# Mutating a minibinder against a bacterial acyl dehydratase

The target was a bacterial acyl dehydratase: MTFTPEMAKVGDILPPLSFGPITRTKLALYAGASGDHNPIHIDTDFAKKAGLQDVFAHGMLSMAQLGRVATDWAGIDRLRGLSSRFTALTPVGATVTCEGRIAEKFEQDGAPMLRIALTATIDDGTQTLRGEALISAA

The starting design was a minibinder of 67 residues: MVLNSDEPDENGFVEVDAKEFLRIAREAAKKHGIDLNRILQVIRNPKTGEIKVLVHDEDGDITKAFR

The site we will be looking at combined helices and strands. The target's helices supplied residues from K26 to S34, from M60 to D72, and the pair I76 and D77, while its strands supplied R80 through F86, along with R130 and G131.

Every structure and every verdict on binding here was computed, not measured. In each round, a script mutated the best design so far, which I will call the baseline. The first baseline, the starting design, could not be placed on the target with confidence.

## Round 1: S5→N + I39→E

S5→N + I39→E probably left the binder holding on just as tightly, according to the prediction. Both were loop mutations, one exchanging small polar side chains and the other replacing a hydrophobe with an acid. Neither design had a reliable pose to interpret, and the baseline stayed.

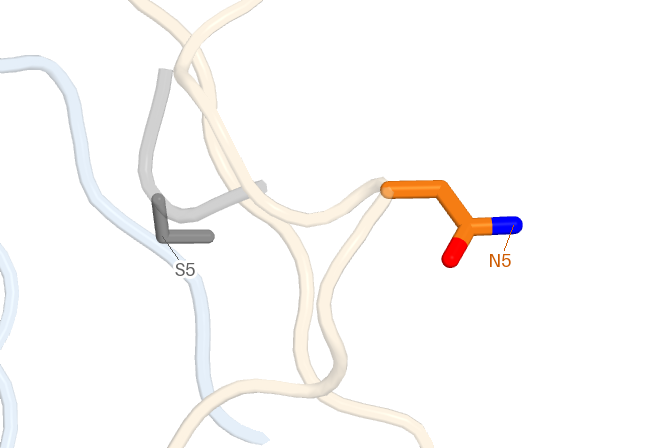
S5→N, with the old binder laid onto the new pose, the old side chain gray and the new one orange; target residues, blue in close-ups, are too distant to appear here. The close-ups each come from a single predicted structure, whose polar contacts are dashed; the text goes by what most predictions agree on, which may be fewer bonds.

## Round 2: V2→Q + L40→Y

Modeling suggested that, upon V2→Q + L40→Y, the binder lost affinity. A loop residue near the N-terminus became polar, and a leucine in the first strand became a larger aromatic. With no dependable placement before or after, neither mutation could be singled out, and both were dropped.

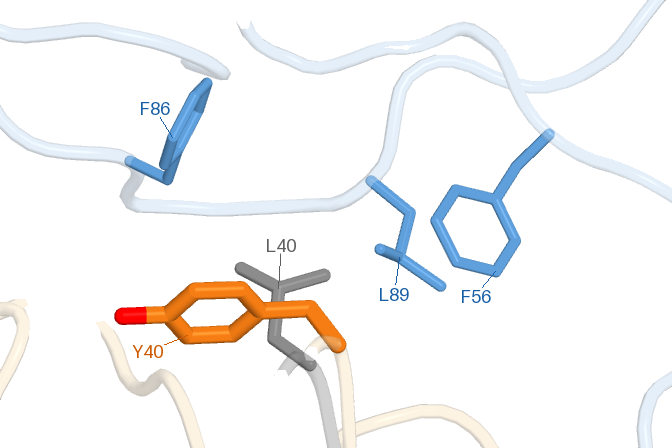
L40→Y with target F56, F86 and L89, the old binder laid onto the new pose.

## Round 3: I39→T + I62→K

In terms of predicted binding, I39→T + I62→K was a step backward. Two loop isoleucines gave way to a hydroxyl-bearing side chain and a positive charge. Losing hydrophobic surface may have mattered, but the poses were too uncertain to tell. The starting design remained the baseline.

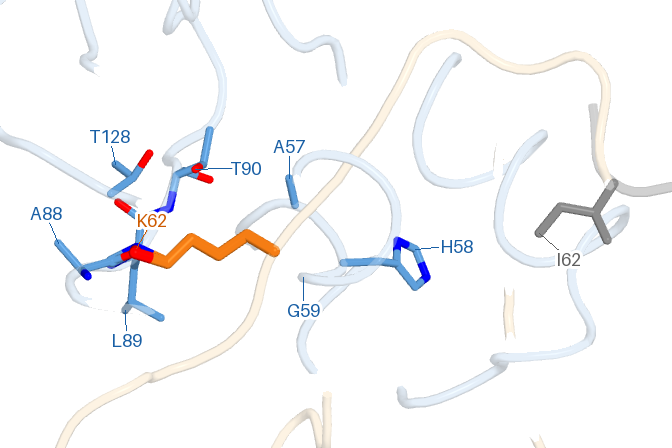
I62→K with target residues including A57, H58, L89 and T90, the old binder laid onto the new pose.

## Round 4: G60→D

With G60→D, the binder was expected to grip the target worse. Aspartate adds charge and allows a loop fewer backbone shapes than glycine does, though there were no trustworthy contacts to support either explanation. The glycine stayed.

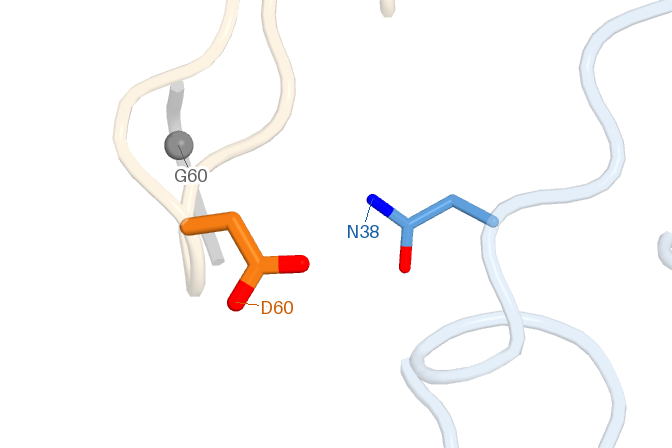
G60→D with target N38, the old binder laid onto the new pose.

## Round 5: V14→Y

V14→Y probably left the binder attached far more tightly, by the model's estimate. For the first time, there was a confident pose. The new loop tyrosine lay against target M60, M63 and F86, while its backbone hydrogen-bonded to the backbone of target S84.

Why might that have helped so much? Flexible methionines and a phenylalanine make good partners for an aromatic ring, and tyrosine reaches farther than valine. It plausibly anchored the loop alongside the target's strand. This design became the baseline.

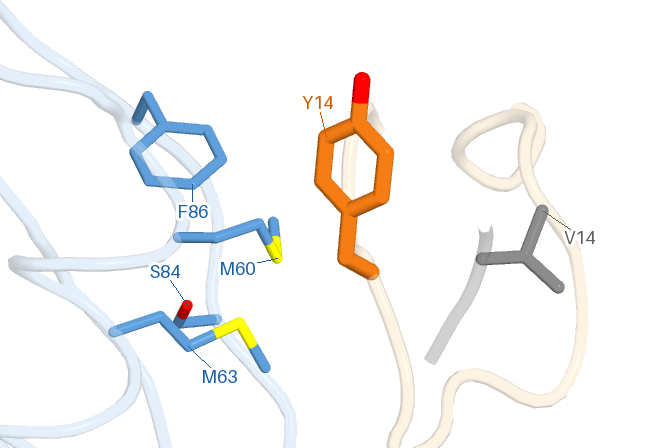
V14→Y with target M60, M63, S84 and F86, the old binder laid onto the new pose.

## Round 6: F13→Q

Modeling indicated that the binder retained its affinity after F13→Q. In the loop next to binder Y14, the phenylalanine had rested on target S83, S84 and R85, and glutamine still reached S84 and R85. This polar stretch apparently had little need for a ring. The baseline kept F13.

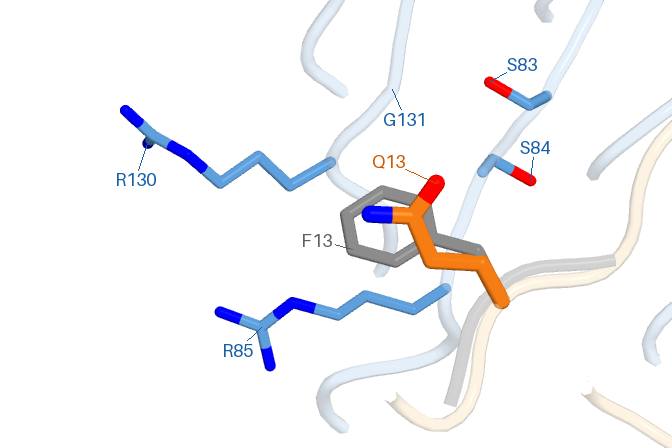
F13→Q with target S83, S84, R85, R130 and G131.

## Round 7: L3→I + I43→K

For computed binding, L3→I + I43→K was a large step backward. Loop residue 3 left target M60 and only grazed target L79 and L82. In the first strand, I43 had packed against target S34, whereas the lysine hydrogen-bonded to that residue's backbone.

Contacts shifted elsewhere, too. Binder E10 gained packing and a hydrogen bond with target H37, and binder I62 met target L61. Meanwhile, binder N11 lost its backbone hydrogen bond to target R85, and binder F13 came off target S83 and S84. The new contacts seemingly did not compensate for the disruption, and the pair was discarded.

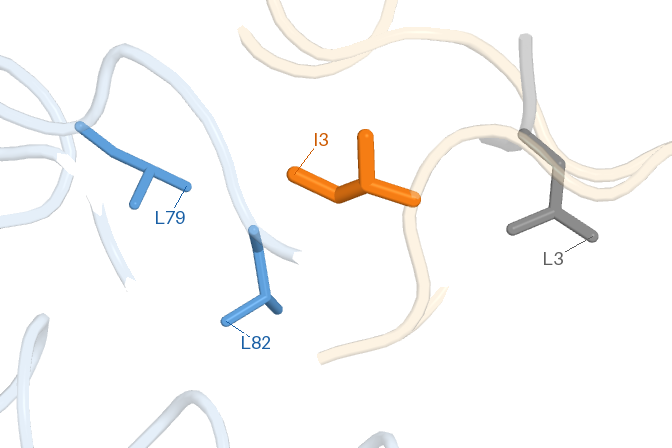
L3→I with target L79 and L82, the old binder laid onto the new pose.

## Round 8: L3→I

With L3→I alone, the predicted grip was about the same. Leucine's contact with target M60 disappeared and isoleucine found no lasting partner, so that contact looked dispensable. This also pointed to I43→K, by itself or in combination, as the likely source of the previous loss, perhaps because a charge sat poorly where a hydrophobe had packed. The baseline was unchanged.

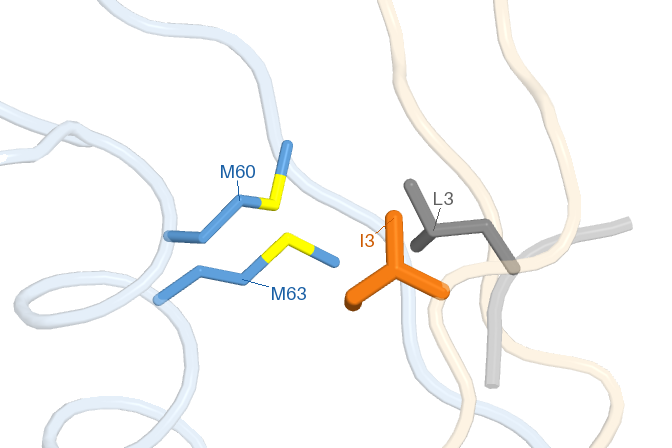
L3→I with target M60 and M63.

## Round 9: L3→E + N11→D

L3→E + N11→D probably left modeled binding just as tight. Position 3 again lost target M60, while loop residue 11 kept its hydrogen bond to target R85, understandably for a bond made through the binder's backbone.

Binder P8 gained packing on target F86, and binder G12 a backbone-to-backbone hydrogen bond with it. Against that, binder Y14 lost target F86, binder F13 lost target S84, and binder E7 approached the like charge of target D36. These changes may have canceled out, and neither mutation was kept.

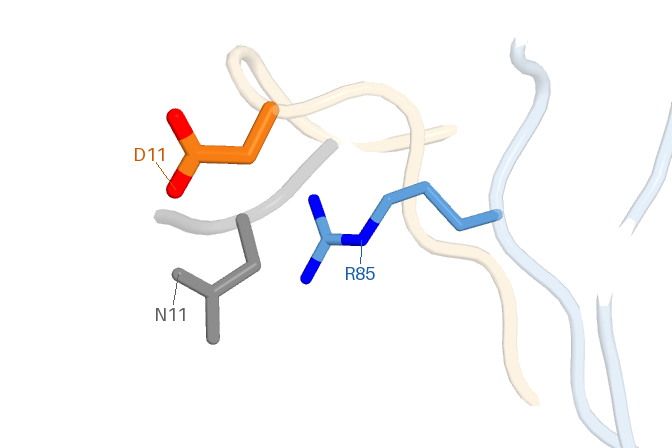
N11→D with target R85, the old binder laid onto the new pose.

## Round 10: L40→K

Modeling suggested that L40→K cost the binder a great deal of affinity. This first-strand leucine had leaned on target R68, and with lysine the binder no longer had a credible pose. An arginine can offer its aliphatic stem to a hydrophobe, but it would tend to repel another positive charge, a likely explanation here. Leucine stayed.

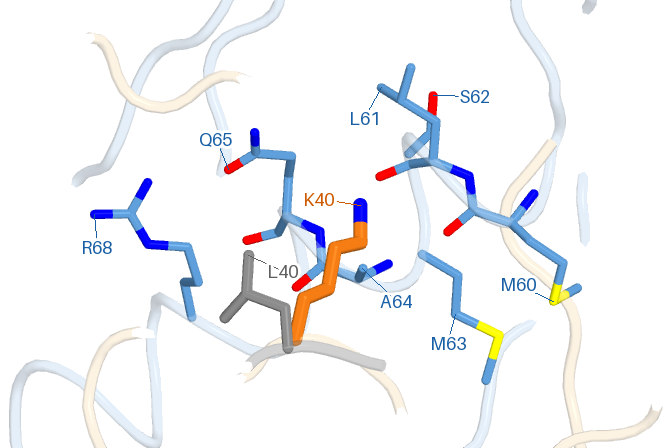
L40→K with target residues including A64, Q65 and R68, the variant laid onto the earlier design's pose.

## Round 11: F21→V + T63→M

In terms of predicted binding, F21→V + T63→M was neither a gain nor a loss. F21, in the first helix, had touched target L79, and T63, in a loop, had touched target L29. Neither replacement held a steady contact. Binder K52 and I62 also lost their packing on target S34 and Q65, respectively.

Possibly in compensation, binder M1 settled against target M60 and binder H56 hydrogen-bonded to target R68. The baseline stood.

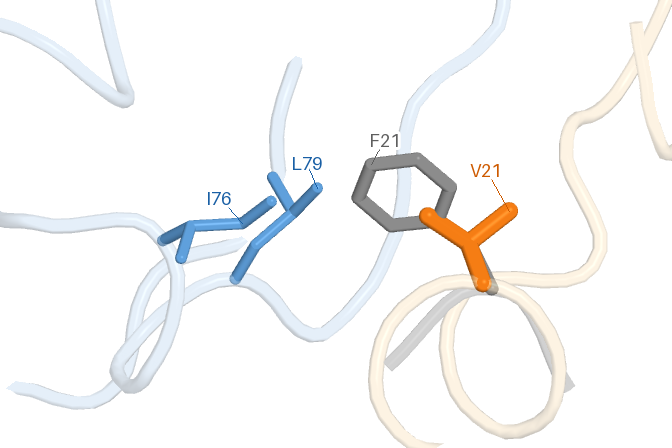
F21→V with target I76 and L79.

## Round 12: I39→N

With I39→N, the binder was predicted to grip worse. The loop isoleucine had only brushed target I76, whereas asparagine packed against target R68 and hydrogen-bonded to it. Binder M1 and I62 also picked up target M60 and A33, respectively.

But look at what went missing. Binder L40 lost target R68, binder N37 lost its hydrogen bond to the backbone of target I76, and binder K52 lost target S34. The asparagine may have displaced interactions worth more than its own, and it was not kept.

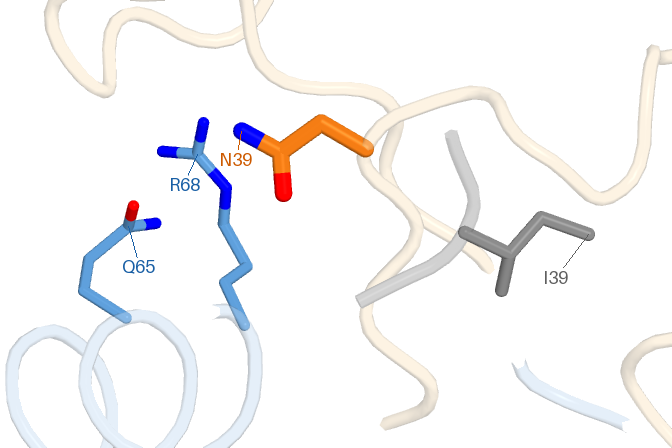
I39→N with target Q65 and R68, the old binder laid onto the new pose.

## Round 13: L54→Y

L54→Y probably left the binder far more loosely attached, as modeled. From the second strand, leucine had nestled against target Y30, A33 and S34, of which tyrosine kept only A33. Binder K52 lost both its hydrogen bond to the backbone of target A33 and its packing on target S34, and binder I62 lost target Q65. The ring was presumably too bulky for this close approach to the target's helix. The baseline retained L54.

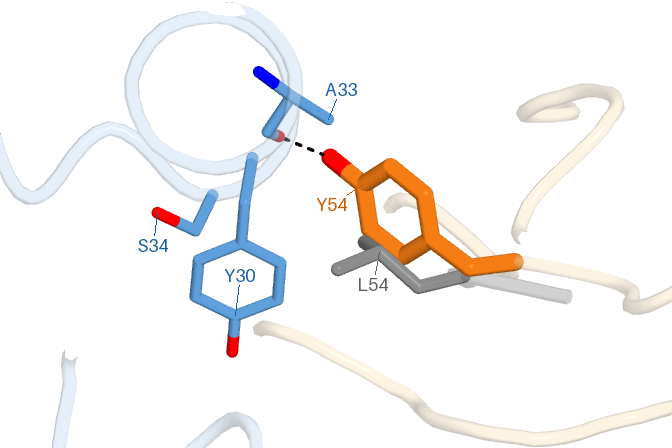
L54→Y with target Y30, A33 and S34.

## Round 14: F13→E

Modeling suggested that affinity held steady upon F13→E. Like glutamine earlier, glutamate stayed against target S84 and R85 but lost target S83. The backbone hydrogen bond from binder N11 to target R85 also went. You might expect an acid beside an arginine to form a salt bridge, but none appeared. F13 again stayed.

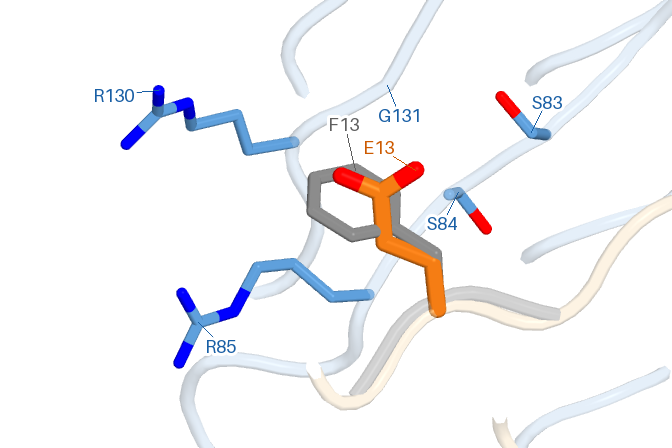
F13→E with target S83, S84, R85, R130 and G131.

## Round 15: R38→T

In terms of computed binding, R38→T was an improvement over the baseline. Neither side chain at this loop position had a stable contact with the target, and the only change elsewhere was that binder N11 lost its backbone hydrogen bond to target R85. The contacts did not explain the gain. T38 joined Y14 in the new baseline.

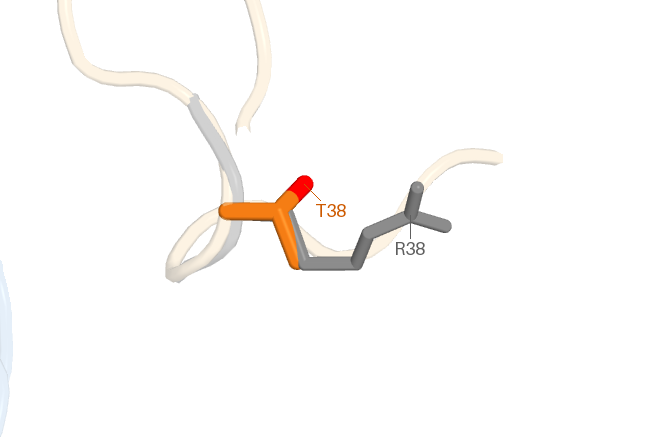
R38→T, with no target residue near enough to be drawn.

## Round 16: L40→V + A65→M

With L40→V + A65→M, the binder was expected to grip the target better. Valine preserved leucine's contact with target R68 and added target A64. In the third strand, methionine lay against target A33, as alanine had.

Valine suits a strand and may have fitted the target's helix more snugly, while the longer methionine may have covered more surface. Since they arrived together, neither could take the credit alone. Both entered the baseline.

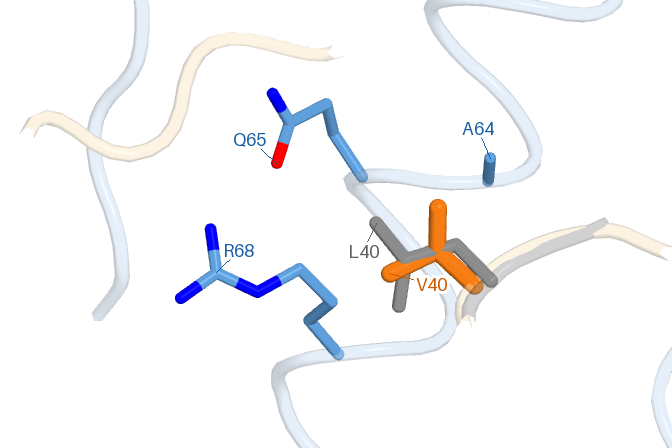
L40→V with target A64, Q65 and R68.

## Round 17: V16→I

V16→I probably left binding just as tight, going by the prediction. Both versions of this loop residue packed against target L82 and shared a backbone-to-backbone hydrogen bond with it. The extra carbon seemed to fit without adding anything useful, so valine stayed.

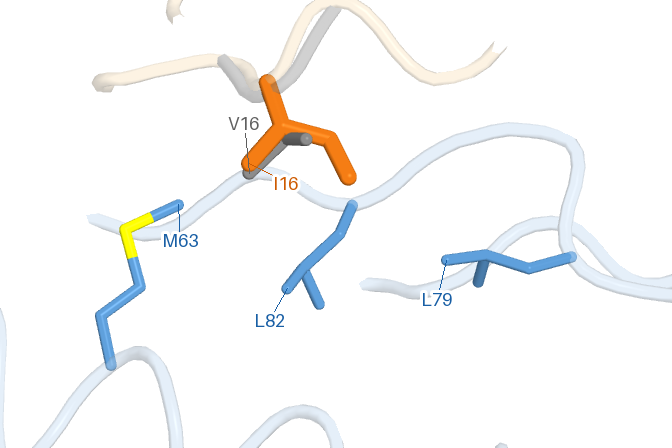
V16→I with target M63, L79 and L82.

## Round 18: N11→Q + N37→I

Modeling suggested a large loss of affinity upon N11→Q + N37→I, and the binder could no longer be placed reliably. In the current baseline, both loop asparagines had made hydrogen bonds: N11 once again through its backbone to target R85, and N37 to the backbone of target I76.

Isoleucine's side chain cannot hydrogen-bond, and the bond from N11 had been lost before without apparent harm. That made N37→I the stronger suspect, although it was never tried alone. Both mutations were dropped.

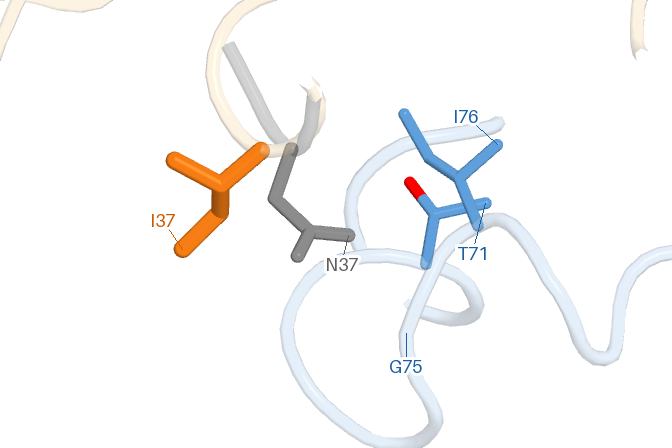
N37→I with target T71, G75 and I76, the variant laid onto the earlier design's pose.

## Round 19: I62→T

For predicted binding, I62→T was a long step back from the baseline. The loop isoleucine had packed against target Y30 and Q65. Threonine kept the contact with Y30 but exchanged the packing on Q65 for a hydrogen bond. A polar group must give up water to make such a bond, so it may have been poor compensation for the lost hydrophobic bulk. Isoleucine stayed.

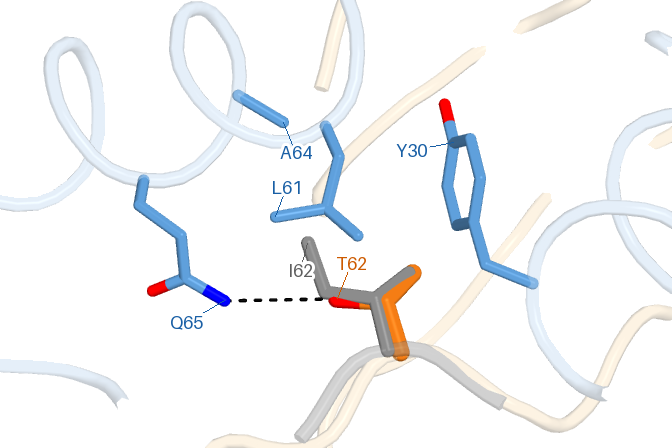
I62→T with target Y30, L61, A64 and Q65.

## The final design: V14→Y + R38→T + L40→V + A65→M

The best design overall came from round 16 and was predicted to bind far better than the start, with a confidently modeled interface.

Its sequence was: MVLNSDEPDENGFYEVDAKEFLRIAREAAKKHGIDLNTIVQVIRNPKTGEIKVLVHDEDGDITKMFR

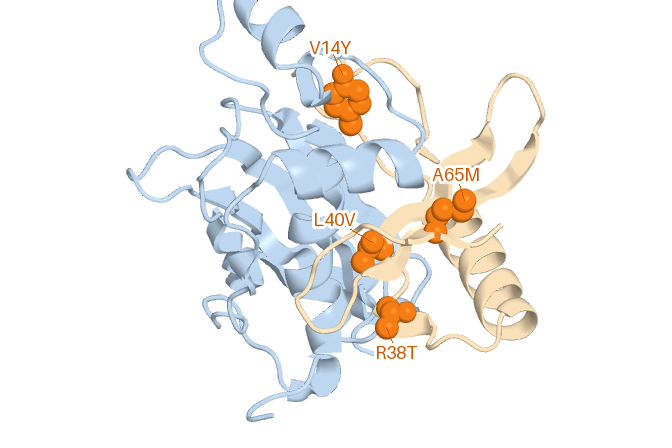
The whole final complex, with the target pale blue, the binder pale orange and the side chains that differ from the start shown as orange spheres.

So what did this target want from a binder? Above all, the predictions favored tyrosine at binder position 14, with its ring against target M60, M63 and F86. The backbones of binder residues 14 and 16 paired with target S84 and L82, and either valine or isoleucine served at 16. Binder positions 3 and 13 were tolerant, and threonine was preferred to arginine at 38 for no evident reason.

Against the target's helices, the predictions favored nonpolar side chains of moderate size. These were leucine at binder position 54 against target Y30, A33 and S34, isoleucine at 62 against target Y30 and Q65, and probably isoleucine at 43 against target S34. Valine at 40, on target A64 and R68, was favored jointly with methionine at 65, on target A33.

Polar contacts completed the modeled interface, and binder N37, bonded to the backbone of target I76, looked worth preserving. Binder Q41 hydrogen-bonded to target Y30 and the backbone of target M60, while binder R26 and D61 formed salt bridges with target D77 and K26, respectively, though no mutation tested these three binder residues.

The predictions argued against lysine at binder position 40 and probably 43, a bulky ring at 54, asparagine at 39 and a small polar side chain at 62. At those last two positions, they favored keeping the existing packing over trading it for a new hydrogen bond.